# Reshaping an antibody against a DUF4250 protein

The target is a DUF4250 domain-containing protein from an Acholeplasmataceae bacterium: MHPWISMDPFIVLSLVNAKLRNFHSSLENLCEDLDIKQELLVKKLFDIGYSYNEHHNAFISVETDCDSC

The starting binder is an antibody Fv: VH: QVQLVQSGAEVKKPGSSVKVSCKASGGSFRHYAVGWVRQAPGQGLEWVGSVVPKFDKVNYARKFQGRVTITADKSSNIAYMELTSLRFEDTAVYYCARDLIYPSLYSPSVSLHDMDVWGQGTTVTVSS VL: QSALTQPPSASGSPGQSVTISCTGTYNDDDEDAEVSWYQQHAGKVPKLMIFENNKRLSGVPDRFSGSKSGNTASLTVSGLQAEDEADYYCSSLDLIEKGQVFGGGTKLTVL

Computed backbone of the complex, before any changes:
Amino acid sequence: MHPWISMDPFIVLSLVNAKLRNFHSSLENLCEDLDIKQELLVKKLFDIGYSYNEHHNAFISVETDCDSC
Amino acid sequence: QVQLVQSGAEVKKPGSSVKVSCKASGGSFRHYAVGWVRQAPGQGLEWVGSVVPKFDKVNYARKFQGRVTITADKSSNIAYMELTSLRFEDTAVYYCARDLIYPSLYSPSVSLHDMDVWGQGTTVTVSS
Amino acid sequence: QSALTQPPSASGSPGQSVTISCTGTYNDDDEDAEVSWYQQHAGKVPKLMIFENNKRLSGVPDRFSGSKSGNTASLTVSGLQAEDEADYYCSSLDLIEKGQVFGGGTKLTVL
Repeated sequence: MHPWISMDPFIVLSLVNAKLRNFHSSLENLCEDLDIKQELLVKKLFDIGYSYNEHHNAFISVETDCDSC
Repeated sequence: QVQLVQSGAEVKKPGSSVKVSCKASGGSFRHYAVGWVRQAPGQGLEWVGSVVPKFDKVNYARKFQGRVTITADKSSNIAYMELTSLRFEDTAVYYCARDLIYPSLYSPSVSLHDMDVWGQGTTVTVSS
Repeated sequence: QSALTQPPSASGSPGQSVTISCTGTYNDDDEDAEVSWYQQHAGKVPKLMIFENNKRLSGVPDRFSGSKSGNTASLTVSGLQAEDEADYYCSSLDLIEKGQVFGGGTKLTVL
């Protein structure tokens, strides 16, 4: 089991997005290279409100932010 | 724009406690964390801990574990850092800072643990 | 435990370039962590300058640039000006502390 699966999800969010930004062109590529079960990583970050966005190649908040709400 | 205003300077005796407040104005804590950093006279910056108010998630630097409590009141937009069992070496300026946090469709390229807005600092002096 | 090592001081003459290094201790989980840079003038609060290794915060002059190669990040100040005299701190994520770590700081003197 990859260490990220048991780690603080906000720390993992930062690490995953940094790796996607700098080293990996897709979530699939990242998970293959690091030997991480993609479904476990996706679930972990979804539990704190984040999902993978292919356009930005990053985990992005699923909540719509309204500064005036 | 967000501004962080901290409580005033404190003079404390060894063994006592201090609680520093940090109030956000011009925004809310919904979309960021609050980090706490201290700086002893003539020394560098030292991370103390942080809180993610949306999730009540706190992290403390190992050095302060057991002596520090960081909280946030989302309804009032006030974060607090309490340090107990004060020692002479706890004399420092204590800063709160907005931690840029959460990639969203409106801000897709942000990093956790980047502190872009800082409070003015609260001087805590521990003397006998 | 990850530590960020900076030279304690650096100097340059107006118009020159100065590079400040920030080297992490070897840690498998920290080697890809991104680095940020803070400027602190004497008696002032710190100011975020560079994040995500090389991105300037809005309003930061383009003579400030950041880079990272392996475990070493660099802040380069080109066209050095008197107002660049300040303390500079690097910062990165620390998986052991589950938060942030700062380098020891570099005092930049403009000669």

Numbering is sequential along each chain. Antibody residues carry a VH or VL label, and unlabeled residues belong to the target. The structures here are computed models, so every effect on binding is a prediction rather than a measurement.

The site includes a helical stretch from F10 to F23, strand residues such as Y50 and I60, and a loop near the C-terminus. At the start, CDR-H2 covers F10 and I48, CDR-H3 reaches across to the strands and D65, and the light chain meets I11, L15, K19 and R21. Each design is built on and compared with the best so far, called the reference.

## 1. VH P108Y, VH S109V and VL K98Q

In CDR-H3, VH P108 rests against H56 and VH S109 grazes R21. In CDR-L3, VL K98 just reaches I11.

Predicted affinity rises, and this becomes the reference. VH Y108 forms a backbone hydrogen bond with Y50, VH V109 lies lightly against N17 and Y50, and VL Q98 packs against I11. Removing proline may free the loop to bond with the strand, though any of the three could contribute.

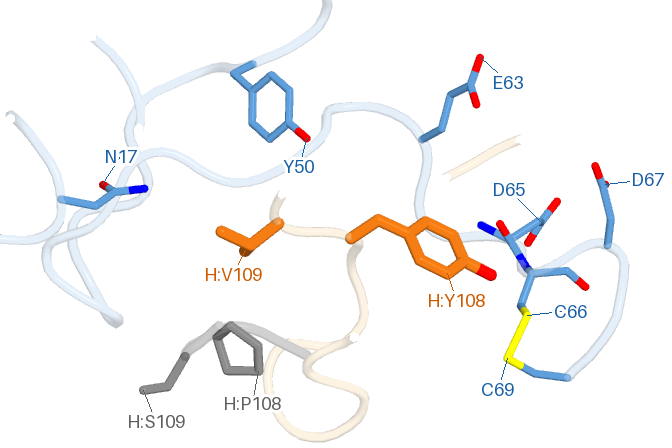
VH P108Y and VH S109V near N17, Y50 and D65, with old side chains superimposed in gray, new ones in orange and target residues in blue. Each close-up shows one of several predicted models, with close polar atoms joined by dashes; a bond that most other predictions lack is treated as absent in the text.

## 2. VH Y102T and VH L105G

Both positions are in CDR-H3. VH Y102 has no lasting target contact in the reference, while VH L105 brushes H56 and I60.

The pair raises predicted affinity and is carried forward. VH T102 makes no regular contact either, and VH G105 only skims H56. Elsewhere, VL E34 now packs against R21, although VL K55 brings a like charge near it. Shedding bulk may help the loop settle, but the contacts offer no clear explanation.

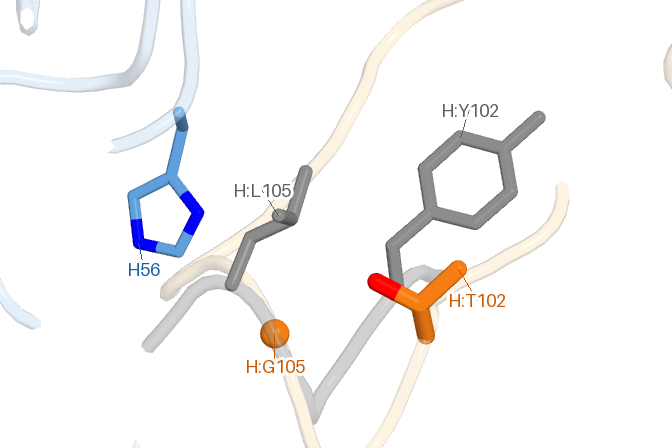
VH L105G and VH Y102T, shown with H56.

## 3. VH N59S and VH G105L

VH N59, in CDR-H2, hydrogen-bonds to D8. The second substitution restores leucine where VH G105 skims H56.

Predicted affinity falls, so the reference stays. Serine is apparently too short to keep the bond to D8, and leucine finds no stable partner. VH Y106 also leaves H56, and VH Y108 loses its packing against S61 and D65, suggesting that CDR-H3 shifts.

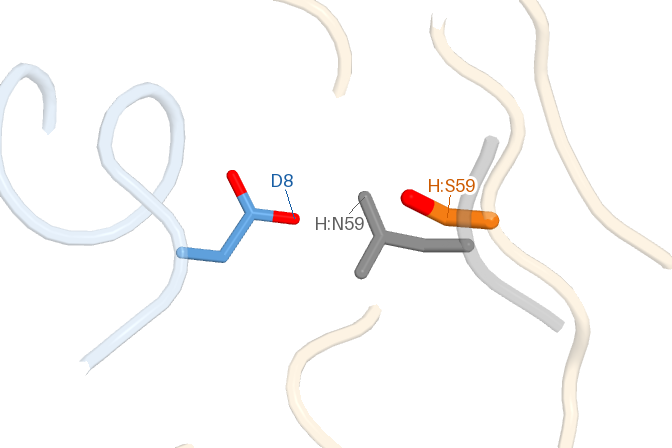
VH N59S beside D8.

## 4. VH S111G and VL L93P

VH S111 in CDR-H3 makes a backbone hydrogen bond with S14. VL L93 in CDR-L3 lightly touches I11 and S14.

Predicted affinity falls sharply, and both are dropped. The complex cannot be modeled with confidence, so there are no new contacts to trust. Glycine loosens a backbone and proline constrains it, and either could distort a loop facing the helix.

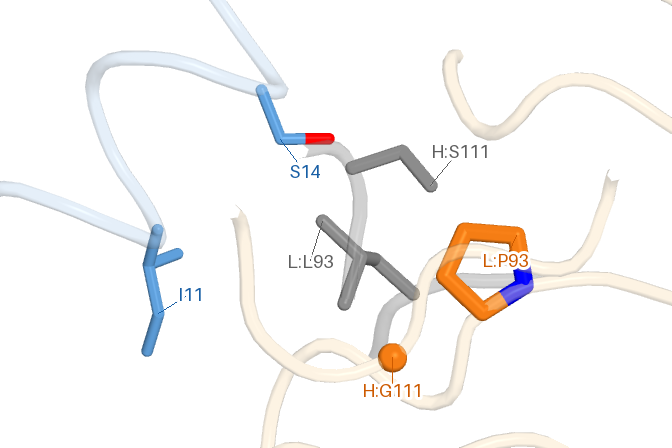
VL L93P and VH S111G with I11 and S14.

## 5. VH Y32E and VL Q98Y

VH Y32 in CDR-H1 has no consistent target contact, while VL Q98 sits against I11.

This design is set aside because predicted affinity falls. VH E32 finds no partner. VL Y98 packs against both D8 and I11, but the bond from VH N59 to D8 disappears, as does VH Y108's packing against S61 and D65. The ring may crowd D8, or the added negative charge may suit this acidic target poorly.

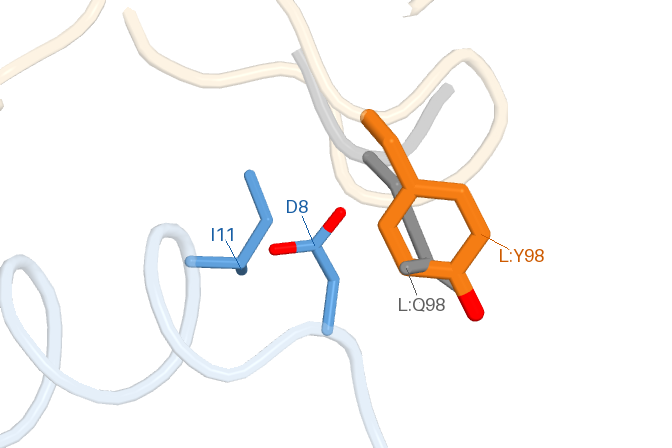
VL Q98Y next to D8 and I11.

## 6. VH S107D and VL Q98N

VH S107 in CDR-H3 grazes S61, and VL Q98 still leans on I11.

Predicted affinity falls, leaving the reference in place. VH D107 only brushes I60, the shorter VL N98 scarcely reaches D8 and I11, and VH K57 loses its packing against F10. Reduced nonpolar contact and an unpaired charge are both plausible costs.

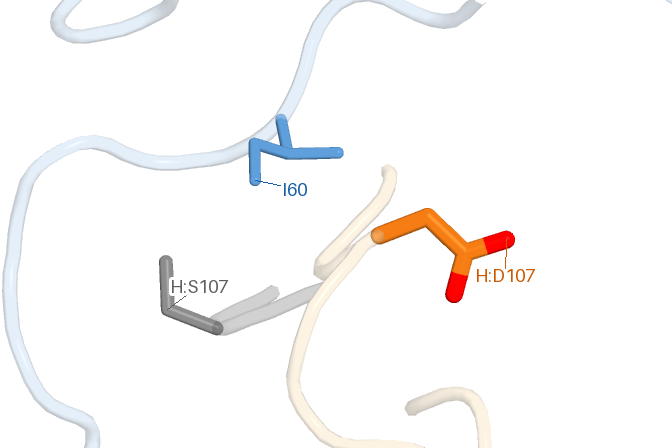
VH S107D near I60, with the old binder superimposed on the new pose.

## 7. VH Y106Q, VH Y108R and VL E52T

VH Y106 covers H56, A58 and I60, and VH Y108 lies against S61 and D65. VL E52 in CDR-L2 packs against R21 and forms a salt bridge with it.

Together they make predicted affinity fall, and none is kept. VH R108 gains a salt bridge to D67, but VH Q106 retains only a glancing contact with H56. VL T52 touches R21 without balancing its charge. The new ion pair probably cannot repay the lost one and the lost aromatic packing.

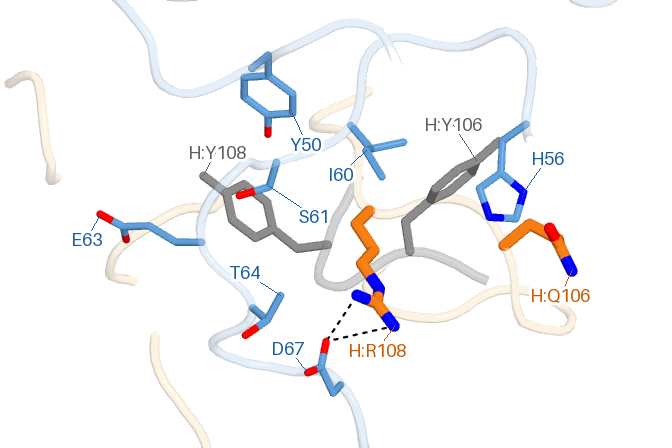
VH Y108R and VH Y106Q among target residues including H56, I60, S61 and D67.

## 8. VH V52T and VH G105L

VH V52 in CDR-H2 presses against F10, while VH G105 makes slight contact with H56.

There is a large fall in predicted affinity, with no reliable pose, and the reference stands. Threonine has valine's shape but would put a hydroxyl against a nonpolar ring. Leucine at VH 105 also appeared in design 3's loss, so it may share the blame.

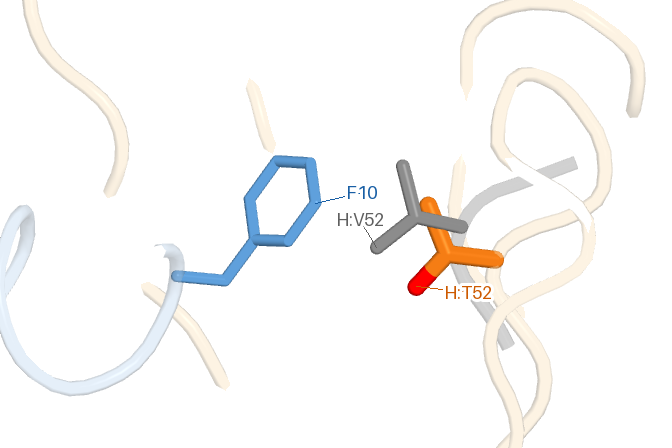
VH V52T beside F10.

## 9. VH H31N and VH S104I

VH H31 in CDR-H1 lies against E63 and D65. VH S104 in CDR-H3 has no persistent contact with the target.

Predicted affinity rises, making this the new reference. VH N31 hydrogen-bonds to E63, and VH I104 packs against H56 and I60. VH S107 now bonds to the backbone of S61, while VH Y108 pairs backbone to backbone with S61 and also bonds to E63. Some packing is lost, including VH Y106 on H56 and VH K57 on F10. Isoleucine may anchor the loop where it can pair with the strand, though its effect cannot be separated from asparagine's.

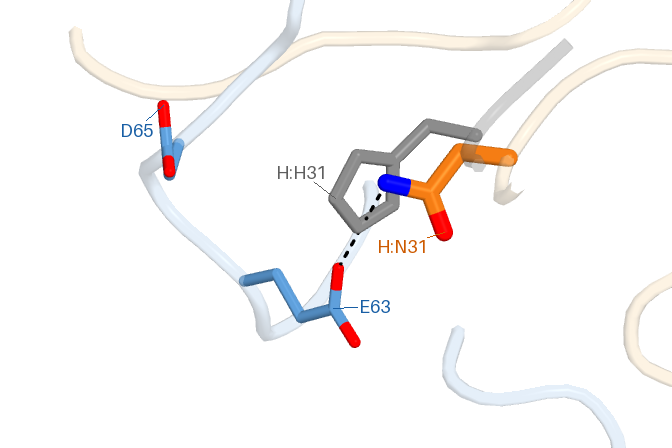
VH H31N with E63 and D65.

## 10. VH L112I and VL L93P

VH L112 in CDR-H3 packs against F10 and I11, and VL L93 now rests on I11 and L15.

Predicted affinity falls steeply and no dependable pose emerges, so neither is retained. Proline at VL 93 has now accompanied two large losses, making it a suspect. Isoleucine, which branches closer to the backbone than leucine, may also fit poorly at VH 112.

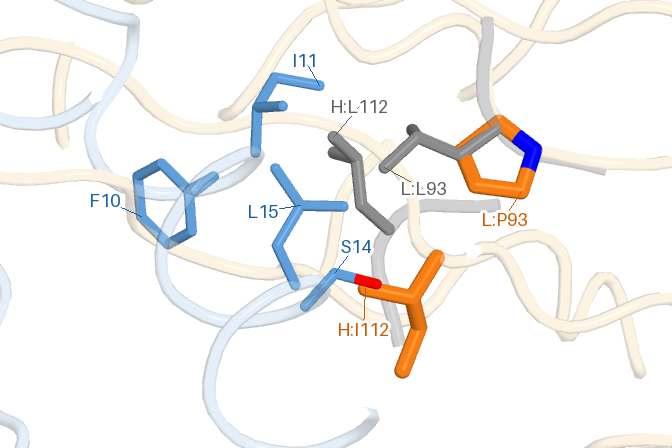
VL L93P and VH L112I superimposed on the reference pose, with F10, I11, S14 and L15.

## 11. VH F55Y and VH V110P

VH F55 in CDR-H2 nestles against F10 and I48. VH V110 in CDR-H3 makes a backbone hydrogen bond with Y50.

The design is discarded after a large fall in predicted affinity. VH Y55 keeps the ring's contacts and adds a hydrogen bond to the backbone of I48. VH P110 packs against Y50, but the backbone bond is gone, along with VH S107's bond to E63 and VH Y108's bonds to S61. Proline has no backbone NH to donate and seems the likelier cause.

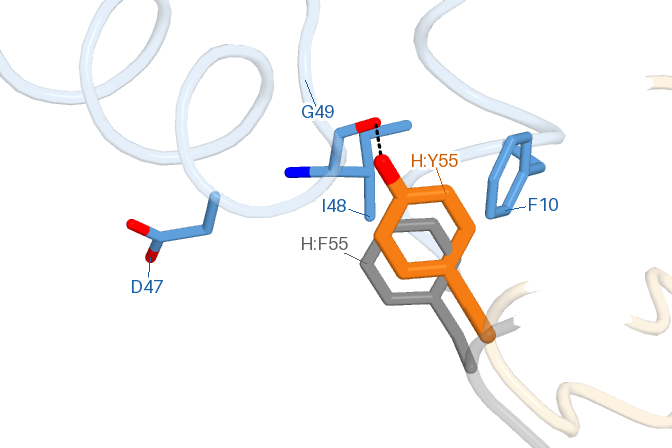
VH F55Y among F10, D47, I48 and G49.

## 12. VH S28G and VL E34H

VH S28 in CDR-H1 makes no steady contact. VL E34 in CDR-L1 packs against A18, forms a salt bridge with R21 and hydrogen-bonds to N22.

Predicted affinity falls a long way, the pose becomes uncertain, and the reference holds. Histidine cannot supply the negative charge that R21 pairs with, which is the likeliest explanation, although glycine could also unsettle CDR-H1.

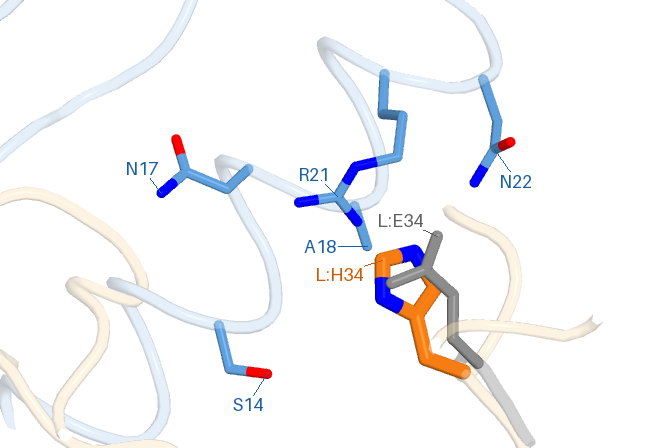
VL E34H superimposed on the reference pose, near A18, R21 and N22.

## 13. VH I101G and VL L93R

VH I101 in CDR-H3 lies against C66 and C69, and VL L93 against I11 and L15.

Neither is kept, as predicted affinity falls heavily and the model cannot place the antibody confidently. Glycine strips away a hydrophobic side chain, while arginine brings charge to a nonpolar patch. Either could account for the loss.

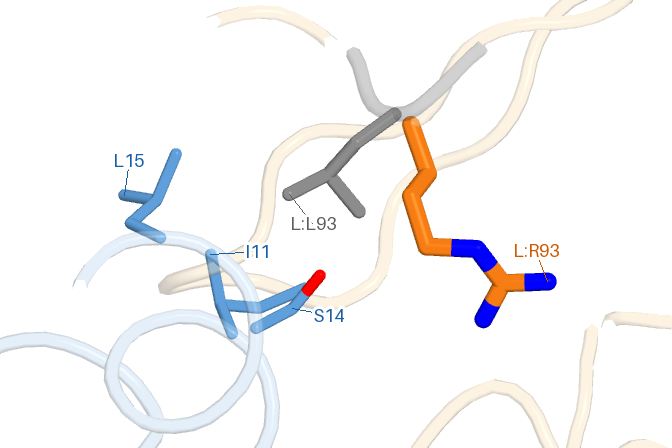
VL L93R superimposed on the reference pose, with I11, S14 and L15.

## 14. VH L112F and VL L93I

These leucines both touch I11, with VH L112 also meeting F10 and VL L93 meeting L15.

Predicted affinity rises, and this design takes over as the reference. VH F112 packs against F10, L13 and Y50, VL I93 stays on L15, and VH K57 regains F10. The larger ring plausibly fills space between helix and strand, while isoleucine keeps the neighboring contact nonpolar. Their separate contributions are unknown.

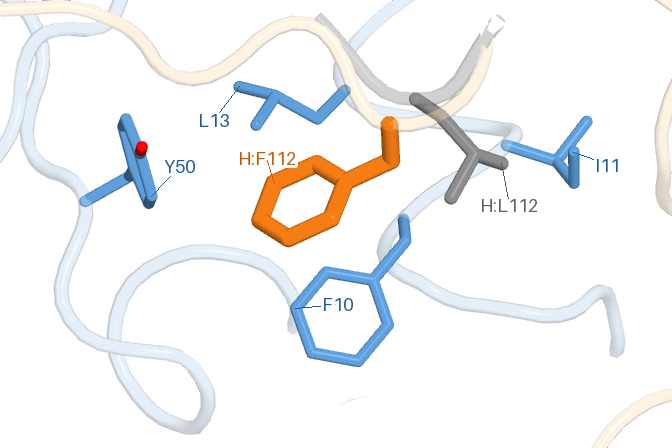
VH L112F among F10, I11, L13 and Y50.

## 15. VH S28N, VH F55Y and VH F112I

VH S28 now grazes S68. VH F55 contacts F10 and I48, and VH F112 contacts F10, L13 and Y50.

A steep fall in predicted affinity, with no trustworthy pose, leaves the reference unchanged. Isoleucine at VH 112 also featured in design 10's loss and probably cannot reach as far as the ring, but this design does not isolate it.

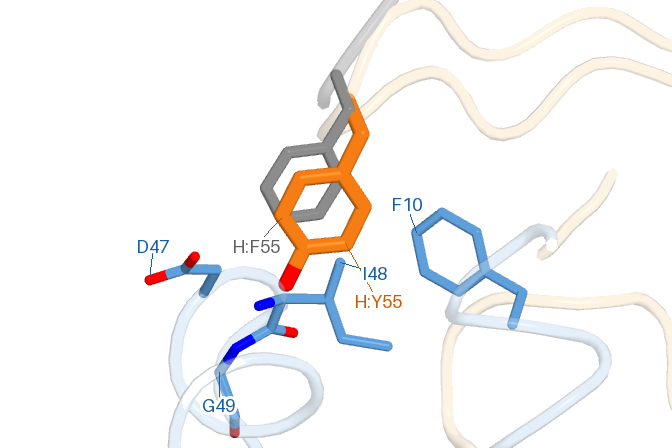
VH F55Y superimposed on the reference pose, near F10 and I48.

## 16. VH F55Y and VH Y106S

VH F55 sits against F10 and I48, while VH Y106 by now only brushes T64.

Predicted affinity holds about level, and the reference is retained. VH Y55 preserves the packing and again bonds to the backbone of I48, while VH S106 still just reaches T64. Unless the two effects cancel, tyrosine is tolerated at VH 55, which points to its companion substitutions in designs 11 and 15.

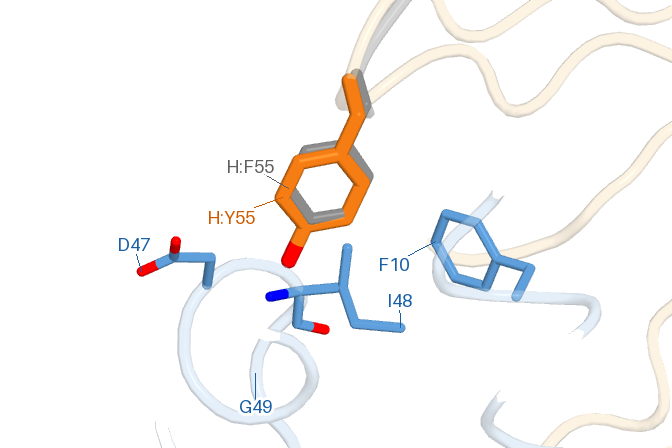
VH F55Y with F10, D47, I48 and G49.

## What this target wants

Design 14 is the best overall, with a confidently modeled interface and predicted affinity far above the start. It carries VH H31N, Y102T, S104I, L105G, P108Y, S109V and L112F, plus VL L93I and K98Q.

Its sequence is: VH: QVQLVQSGAEVKKPGSSVKVSCKASGGSFRNYAVGWVRQAPGQGLEWVGSVVPKFDKVNYARKFQGRVTITADKSSNIAYMELTSLRFEDTAVYYCARDLITPIGYSYVVSFHDMDVWGQGTTVTVSS VL: QSALTQPPSASGSPGQSVTISCTGTYNDDDEDAEVSWYQQHAGKVPKLMIFENNKRLSGVPDRFSGSKSGNTASLTVSGLQAEDEADYYCSSIDLIEQGQVFGGGTKLTVL

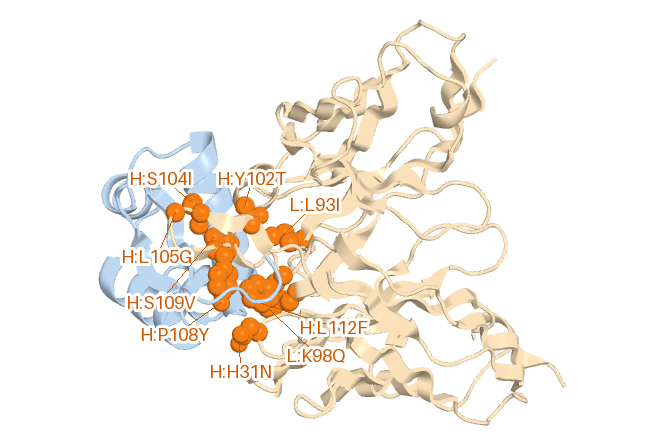
The final complex, with the target in pale blue, the antibody in pale orange and the substituted side chains as orange spheres.

Substitutions always came in groups, so advice about any single position is an inference. The predictions favor hydrophobic cover around F10, from VH V52, VH F55 and an aromatic ring at VH 112 that also reaches L13 and Y50. They favor aliphatic side chains at VL 93 against L15, at VH 104 against H56 and I60, and at VH 101 against C66 and C69.

Along the strands, the favored CDR-H3 is one that can hydrogen-bond, with VH S107 and VH Y108 meeting S61 and E63, the backbone of VH V110 meeting Y50, and glycine at VH 105. The target's charges are best given partners: VL D32 for K19, VL E34 and VL E52 for R21, VH K54 for E63, and VH K57 for D8, supported by VH N59 and VL Q98.

The predictions argue against proline at VH 110 or VL 93, isoleucine at VH 112, polar or charged groups at VH 52 and VL 93, and removing the acids that face R21.